# A Helical Minibinder Against Serine Acetyltransferase 5

A tryptophan offers its broad indole ring at one end of a largely helical site on serine acetyltransferase 5, a flowering-plant enzyme of cysteine biosynthesis. Two histidines, an arginine and a cysteine lie along the same helix, with nonpolar patches and charged side chains nearby.

The target sequence is: MPTGLPKANSSVAPDDQGWLWTQIKAEARRDAELEPALASYLYSTILSHSSLERSLSFHLGNKLCSSTLLSTLLYDLFLNAFSFDPSLCSAAVADLRAARERDPACVSYSHCLLNYKGFLACQAHRVAHLLWRQSRRPLALLIDVPPQTTAVGNPARLVGGKEKPSKHEDVPGESMDHTSFISEWSDYII

The starting design, a 66-residue minibinder, is: MSERGKELVKELIKLLREGDEGNYERIKELFREVIKNPEYFFYFLDEYEDYDKSSYEIMILFRELS

The two are predicted to dock like this:
Amino acid sequence: MPTGLPKANSSVAPDDQGWLWTQIKAEARRDAELEPALASYLYSTILSHSSLERSLSFHLGNKLCSSTLLSTLLYDLFLNAFSFDPSLCSAAVADLRAARERDPACVSYSHCLLNYKGFLACQAHRVAHLLWRQSRRPLALLIDVPPQTTAVGNPARLVGGKEKPSKHEDVPGESMDHTSFISEWSDYII
Amino acid sequence: MSERGKELVKELIKLLREGDEGNYERIKELFREVIKNPEYFFYFLDEYEDYDKSSYEIMILFRELS
Repeated sequence: MPTGLPKANSSVAPDDQGWLWTQIKAEARRDAELEPALASYLYSTILSHSSLERSLSFHLGNKLCSSTLLSTLLYDLFLNAFSFDPSLCSAAVADLRAARERDPACVSYSHCLLNYKGFLACQAHRVAHLLWRQSRRPLALLIDVPPQTTAVGNPARLVGGKEKPSKHEDVPGESMDHTSFISEWSDYII
Repeated sequence: MSERGKELVKELIKLLREGDEGNYERIKELFREVIKNPEYFFYFLDEYEDYDKSSYEIMILFRELS
């Protein structure tokens, strides 16, 4: 308990990530006990993963996948980026701490990781930026997610009614595939 | 990259670093313009080095604009 030592002043201390991941898993375990209907979701998204990087890569992949862009491809893309540039995950840790400390709506680290679209967007954008700097622009644009994308360009399929529930409308990357990336992807597909 | 894009990004970064809540509506206006164009947004990410460490303010902007 060495409280008299100077604080580490890097962007995120390495042991902060390990501690935070332990907290996230403890929170997920508690939530699964309190609400058994969520247990398989919490296990598949958090508890079954060996690290924050793997959990975040899995979650981002599932949020951005579509019928033609598989979540496993996106998982590998994100995990490779986090492995290539450890500062990406360090920034994610700092974002989770900031949300927990400063946002009254943030009730836990795991809640932010799972549900905060702004948090998830920032992580996806950091990876997109890495790809952009590597001159991999079509790939960067694939995962670059603008706000308010799901409501625009969706036709009124049911006149005067609510849109049908669909997995694609819950994934921000799906709208980007429809509005800005489809023409670029045509050069790479089949 | 246009001069307009550079000017928008420079002002956005300046206001974000000042941290004055009185500028929040202007920050939102600028952010909307910047994120509409991928070249503006990636230029913003190049220039806003604070984002590499933590981006709480940007998380909030995305939440409010999404």

All structures and binding outcomes described here are computed predictions, not measurements.

In the starting model, binder helix 3 lies against the target's H125, H129 and W132, while helix 4 meets C122 and R126. Helix 5 covers the target from D95 to D103 and from G118 to H125, and helix 2 reaches the loop at P147. Each candidate is made from the current lead, the best design up to that point, and compared with it.

## 1. I35F

The swap I35F, in binder helix 2, raises predicted affinity. Isoleucine reaches only the target's P147, whereas phenylalanine lies along the loop from D144 through P147, so the larger, flatter side chain probably covers this surface better. Elsewhere, binder Y51 trades its hydrogen bond to the target's C122 backbone for one to H125. This candidate becomes the current lead.

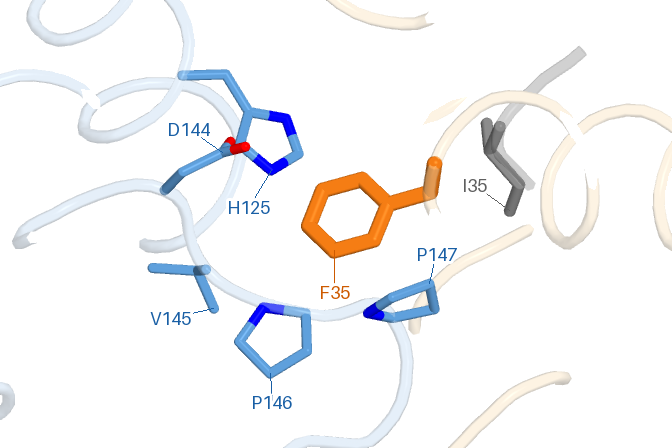
I35F beside target H125 and D144 to P147, with the old side chain gray, the new one orange and the target's residues blue. Dashes in these pictures mark polar contacts in a single prediction; some don't hold up in repeat predictions, and the text doesn't count them.

## 2. S55G and S66N

With S55G in helix 5 and S66N at the binder's C terminus, the modelled interface improves. Glycine keeps the backbone hydrogen bond to target D95 but gives up serine's side-chain bonds to D95 and R126. Where S66 rested against target Q148, asparagine only grazes K117, P147 and Q148. These thinner contacts do not explain the gain, and neither swap can be credited alone. Both are carried forward.

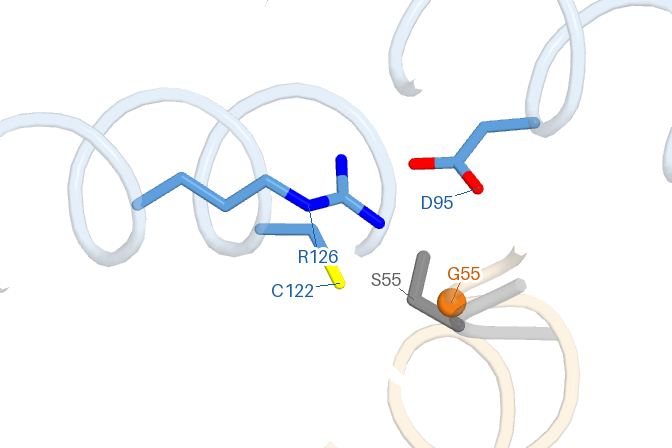
S55G with target D95, C122 and R126.

## 3. R63N

Computed binding is essentially unchanged by R63N in helix 5. Arginine's salt bridge to target D103 gives way to a hydrogen bond from asparagine to the backbone of target G118. One polar contact may compensate for the other. The current lead keeps its arginine.

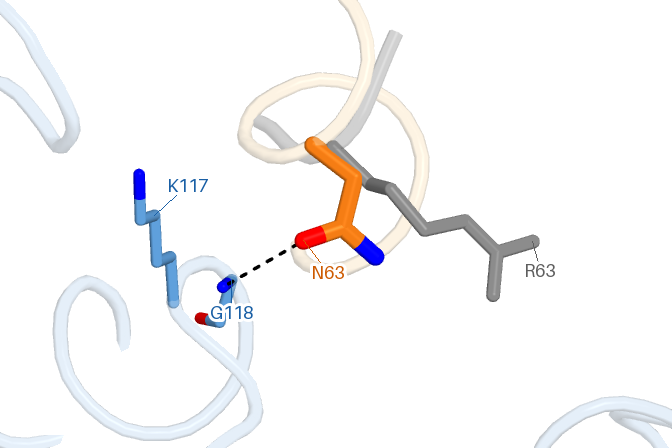
R63N near target K117 and G118, with the old binder superimposed on the new pose.

## 4. G55E

G55E, at the start of helix 5, is strongly disfavored by the calculation. The backbone hydrogen bond to target D95 persists, and glutamate adds no contact. A plausible reading is that a long, acidic side chain is unwelcome beside the target's own carboxylate, where the smaller, neutral serine and glycine both fit. Glycine stays.

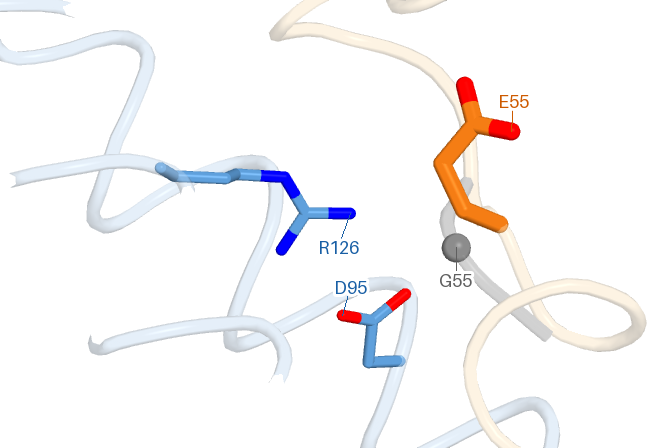
G55E near target D95 and R126, with the old binder superimposed on the new pose.

## 5. K53P and R63N

Pairing K53P in helix 4 with R63N sends computed binding sharply down. The binder shifts, and N63 hydrogen-bonds to target Y116 and the G118 backbone. Binder Y51 loses its packing with target C122 and its backbone bond to R126, while binder E57 loses its salt bridge to target R102. Position 53 only brushes the target with either residue, but because R63N alone is neutral, suspicion falls on the proline. Neither swap is kept.

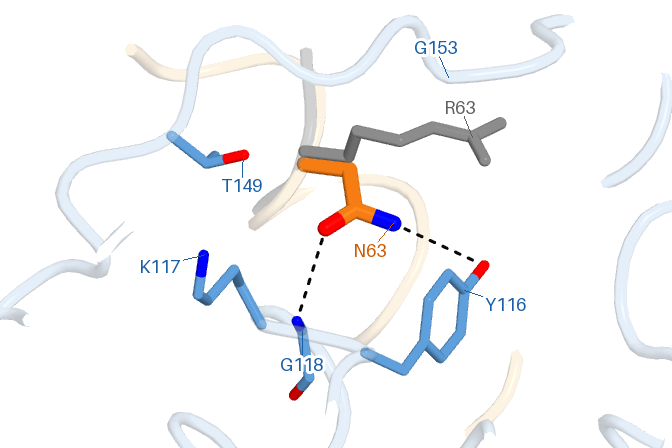
R63N near target Y116, K117 and G118, with the old binder overlaid on the new pose.

## 6. Y51N and S54A

The candidate carrying Y51N in helix 4 and S54A in the following loop is predicted to bind far worse. In the current lead, Y51 lies against target C122 and R126 and hydrogen-bonds to both, while S54 merely skims D95 and R126. The variant cannot be placed reliably, so its contacts are unknown. Loss of the aromatic ring is the likelier cause, though it is not isolated. The pair is dropped.

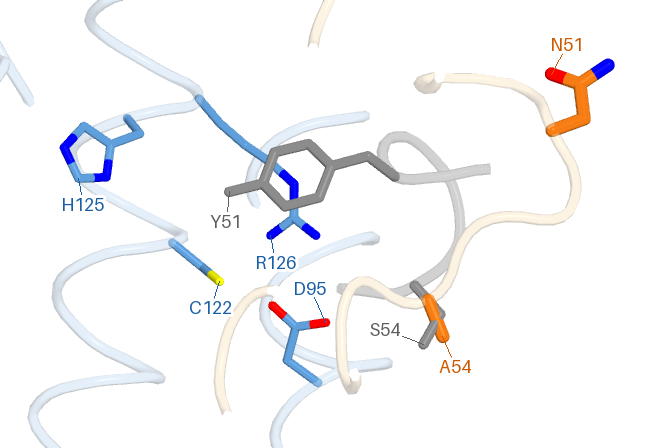
Y51N and S54A with target D95, C122, H125 and R126, the variant overlaid on the earlier design's pose.

## 7. K53R and N66Q

K53R and N66Q together leave predicted affinity about level. Arginine, like lysine, hardly reaches target A94, and the terminal glutamine retains only a glancing contact with target Q148. Both swaps conserve side-chain chemistry at the rim of the interface, which may be why they matter so little. The current lead stands.

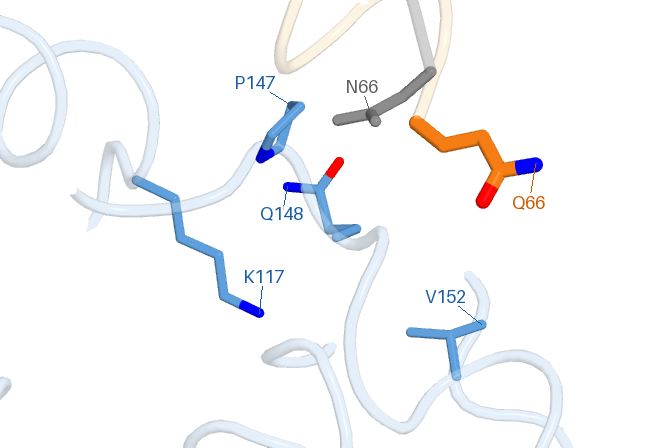
N66Q with target K117, P147, Q148 and V152.

## 8. F62L

The calculation is largely indifferent to F62L in helix 5. Phenylalanine contacts target A121, C122, H125 and P147; leucine, in a shifted pose, contacts G118 and H125. The surface appears to accommodate a smaller hydrophobic group by letting the binder resettle. With nothing gained, F62 is retained.

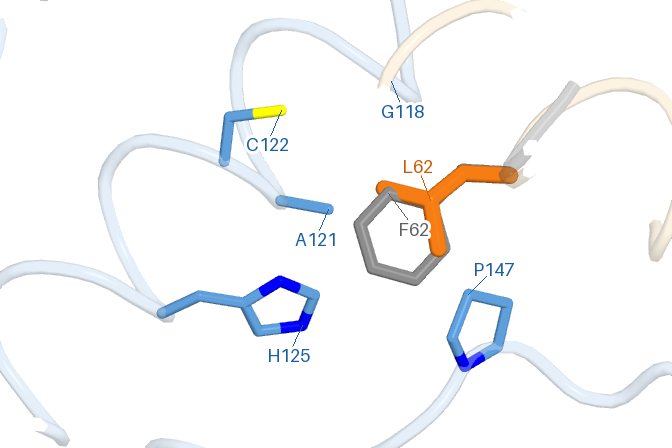
F62L among target G118, A121, C122, H125 and P147, with the old binder overlaid on the new pose.

## 9. Y56S and R63L

Predicted affinity decreases steeply with Y56S and R63L, both in helix 5. The swaps remove a ring that covers target A98, A99 and R102, along with the charge that pairs with target D103, and no dependable binding arrangement emerges. Since R63N gives up that salt bridge harmlessly, the missing tyrosine may matter more, although leucine could carry its own penalty. Both swaps are discarded.

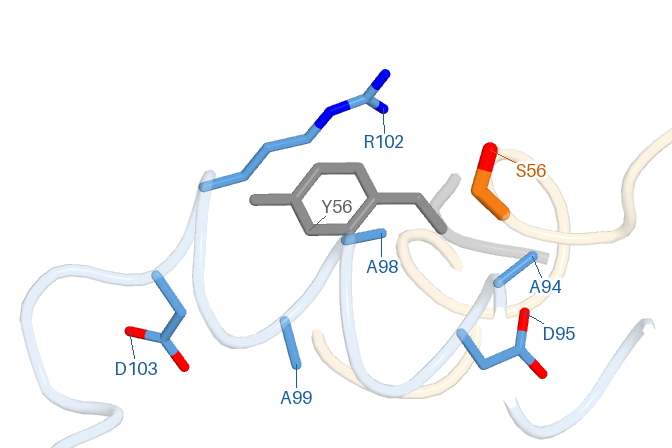
Y56S with target residues including A98, A99, R102 and D103.

## 10. D46W and E57N

When D46W in helix 3 accompanies E57N in helix 5, the modelled interface deteriorates severely. In the current lead, D46 hydrogen-bonds to target H129 and E57 forms a salt bridge with target R102. The variant's position on the target is uncertain. Lost polar pairing, the bulk of tryptophan or both could be responsible, and the two acidic residues stay.

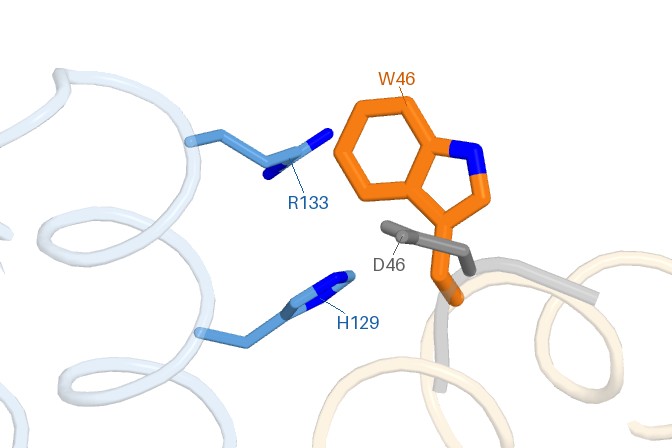
D46W near target H129 and R133, the variant superimposed on the earlier design's pose.

## 11. K53P

On its own, K53P makes computed binding fall a long way. Lysine's faint contact with target A94 disappears and, more tellingly, binder Y51 again loses its packing with target C122 and its backbone bond to R126. Proline restricts the backbone and lacks an amide hydrogen, so it probably distorts helix 4 and unseats Y51. The swap is not kept.

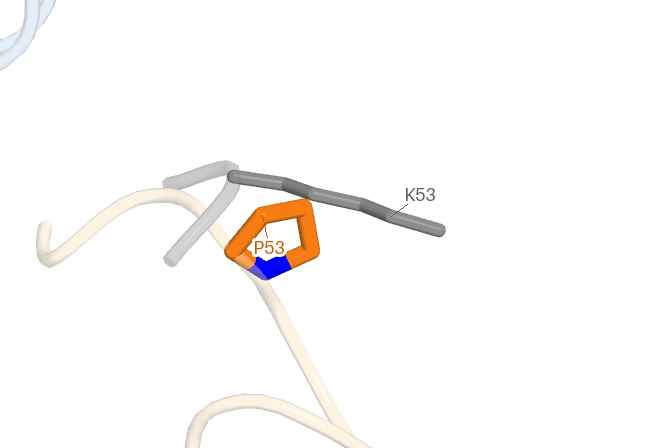
K53P with the old binder overlaid on the new pose and no target residue near enough to draw.

## 12. P38T and R63Y

The combination of P38T in helix 3 and R63Y is heavily disfavored by the calculation. Threonine preserves proline's contact with target L141, although neighboring binder E39 leaves target W132. Tyrosine forfeits the salt bridge to target D103 and finds no lasting partner, unlike asparagine at this position. Either swap could account for the decline, and neither is adopted.

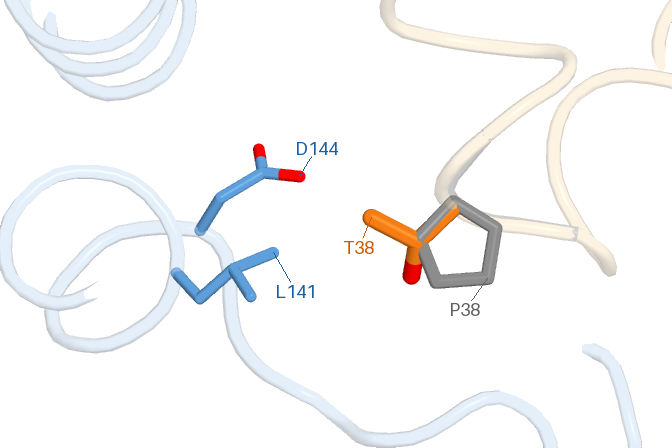
P38T near target L141 and D144, with the old binder superimposed on the new pose.

## 13. F35V and R63Y

With F35V and R63Y, the design is predicted to bind much worse. Phenylalanine spans target H125, P146 and P147, but valine scarcely reaches P147, and Y63 again has no stable contact. The retreat from the loop fits a need for size at position 35, though the second swap prevents a clean attribution. The current lead is unchanged.

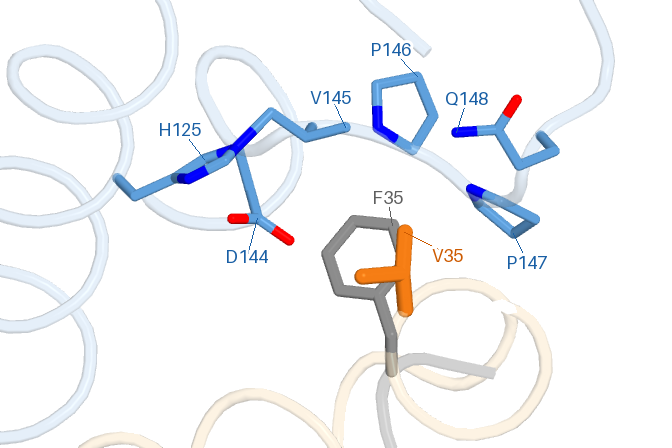
F35V with target H125 and D144 to Q148.

## 14. F41L

Computed binding holds roughly steady after F41L in helix 3. The ring's packing against target H125 dwindles to a light touch from leucine, while binder L45 now packs against that histidine. The neighbor may make up for what is lost. F41 remains in the current lead.

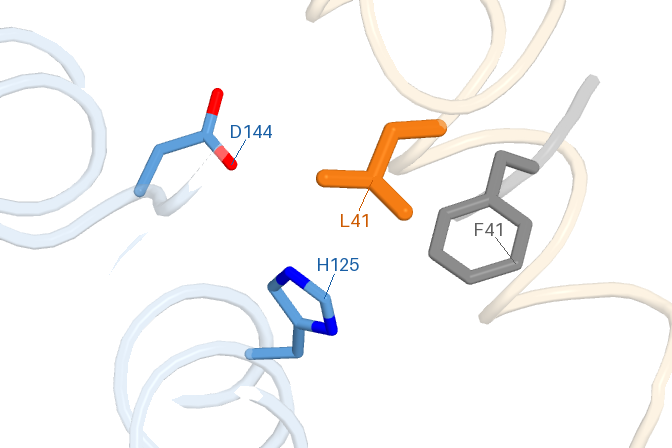
F41L with target H125 and D144.

## 15. F35R and M59F

F35R, together with M59F in helix 5, lowers predicted affinity. Arginine exchanges the ring's packing for a salt bridge to target D144. At position 59, phenylalanine keeps methionine's contacts with target G118 and F119 but meets A99 instead of D95, and the binder shifts. An ion pair may be a poor substitute for nonpolar burial, or the rigid ring may fit less well than flexible methionine. Both swaps are set aside.

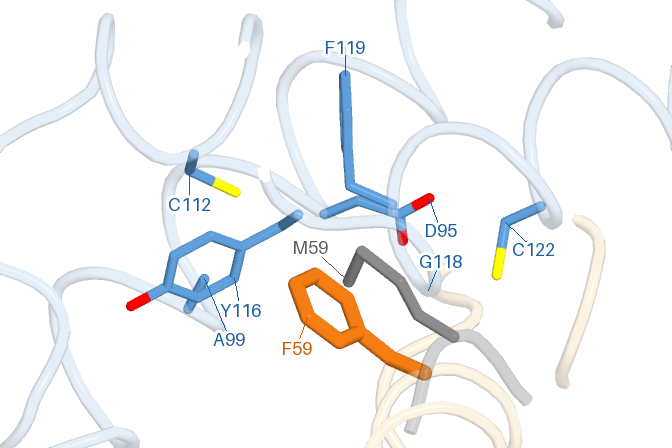
M59F among target residues including D95, A99, G118 and F119, with the old binder overlaid on the new pose.

## 16. E39Q and Y51W

E39Q in helix 3 and Y51W in helix 4 are jointly favored by the calculation. Glutamine rests against target W132 as glutamate did. Tryptophan gives up tyrosine's hydrogen bond to the target's C122 backbone, keeps the backbone bond to R126 and packs across C122, H125 and R126. Binder R63 also gains a hydrogen bond to target Y116. Broader aromatic coverage is a plausible cause, but removing the charge at position 39 may contribute. This candidate becomes the current lead.

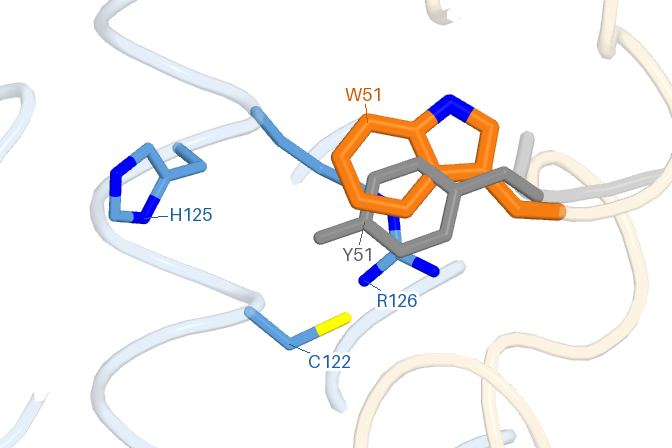
Y51W with target C122, H125 and R126.

## 17. F35N

F35N causes a large decrease in predicted affinity. Phenylalanine sits against target H125, V145 and P146, whereas asparagine only grazes H125 and P146, and binder R63 loses its bond to target Y116. This single swap supports the inference that the mostly nonpolar loop needs a large hydrophobic partner. F35 stays.

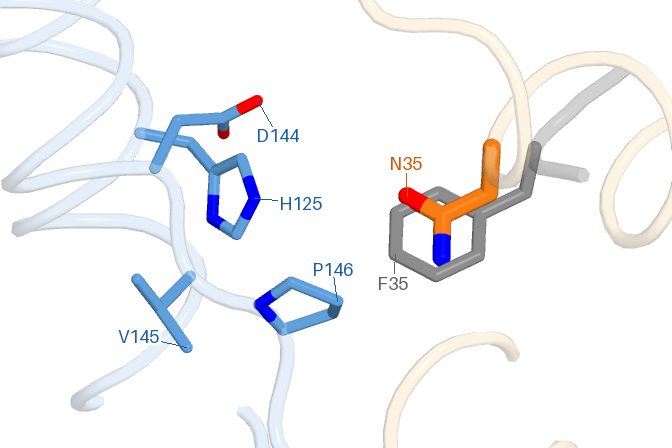
F35N with target H125, D144, V145 and P146.

## 18. L45N

After L45N in helix 3, the modelled interface deteriorates greatly. Asparagine still contacts target H129, but binder F35 slips from target V145 and P146 toward P147, and binder F42 exchanges target D144 for A140. Leucine, more hydrophobic and better suited to a helix, may help hold these rings in place. The swap is rejected.

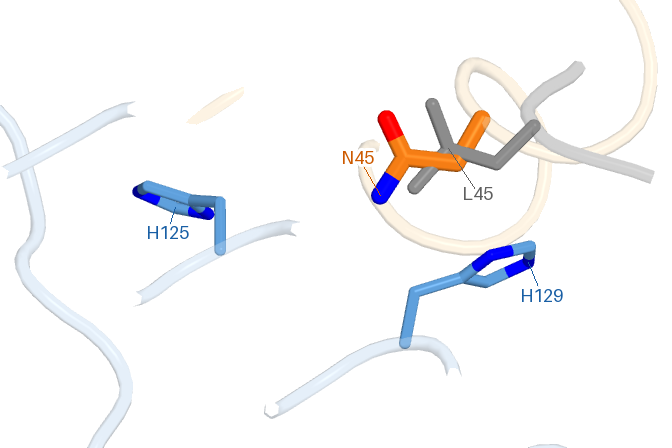
L45N with target H125 and H129.

## The final design and what the target favors

The best design overall is candidate 16, which carries I35F, E39Q, Y51W, S55G and S66N. It is predicted to bind far better than the starting design, and its interface is modelled with confidence.

Its sequence is: MSERGKELVKELIKLLREGDEGNYERIKELFREVFKNPQYFFYFLDEYEDWDKSGYEIMILFRELN

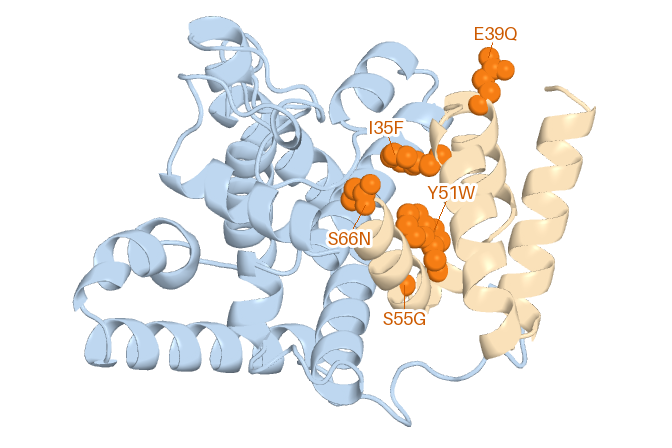
The whole final complex, with the target pale blue, the binder pale orange and the side chains that differ from the start as orange spheres.

The predictions favor a binder that surrounds the target's helix from C122 to W132 with aromatic and aliphatic side chains. The clearest preferences are phenylalanine at binder position 35, against target H125 and the loop around P146, and leucine at 45, against target H129. Paired swaps also point to large rings at binder positions 51 and 56. Binder F42, I58 and M59 extend the modelled packing, though none is tested alone, and positions 41 and 62 each accept leucine as well as phenylalanine.

Around this core, the favored designs have a small, neutral residue at binder position 55, whose backbone bonds to target D95. They retain acidic residues at 46 and 57, facing target H129 and R102, and position 63 does about equally well with arginine or asparagine, each of which finds a polar partner.

The predictions argue against proline at binder position 53, glutamate at 55 and asparagine at 35 or 45. They also caution against tyrosine at 63, although that evidence comes only from paired swaps.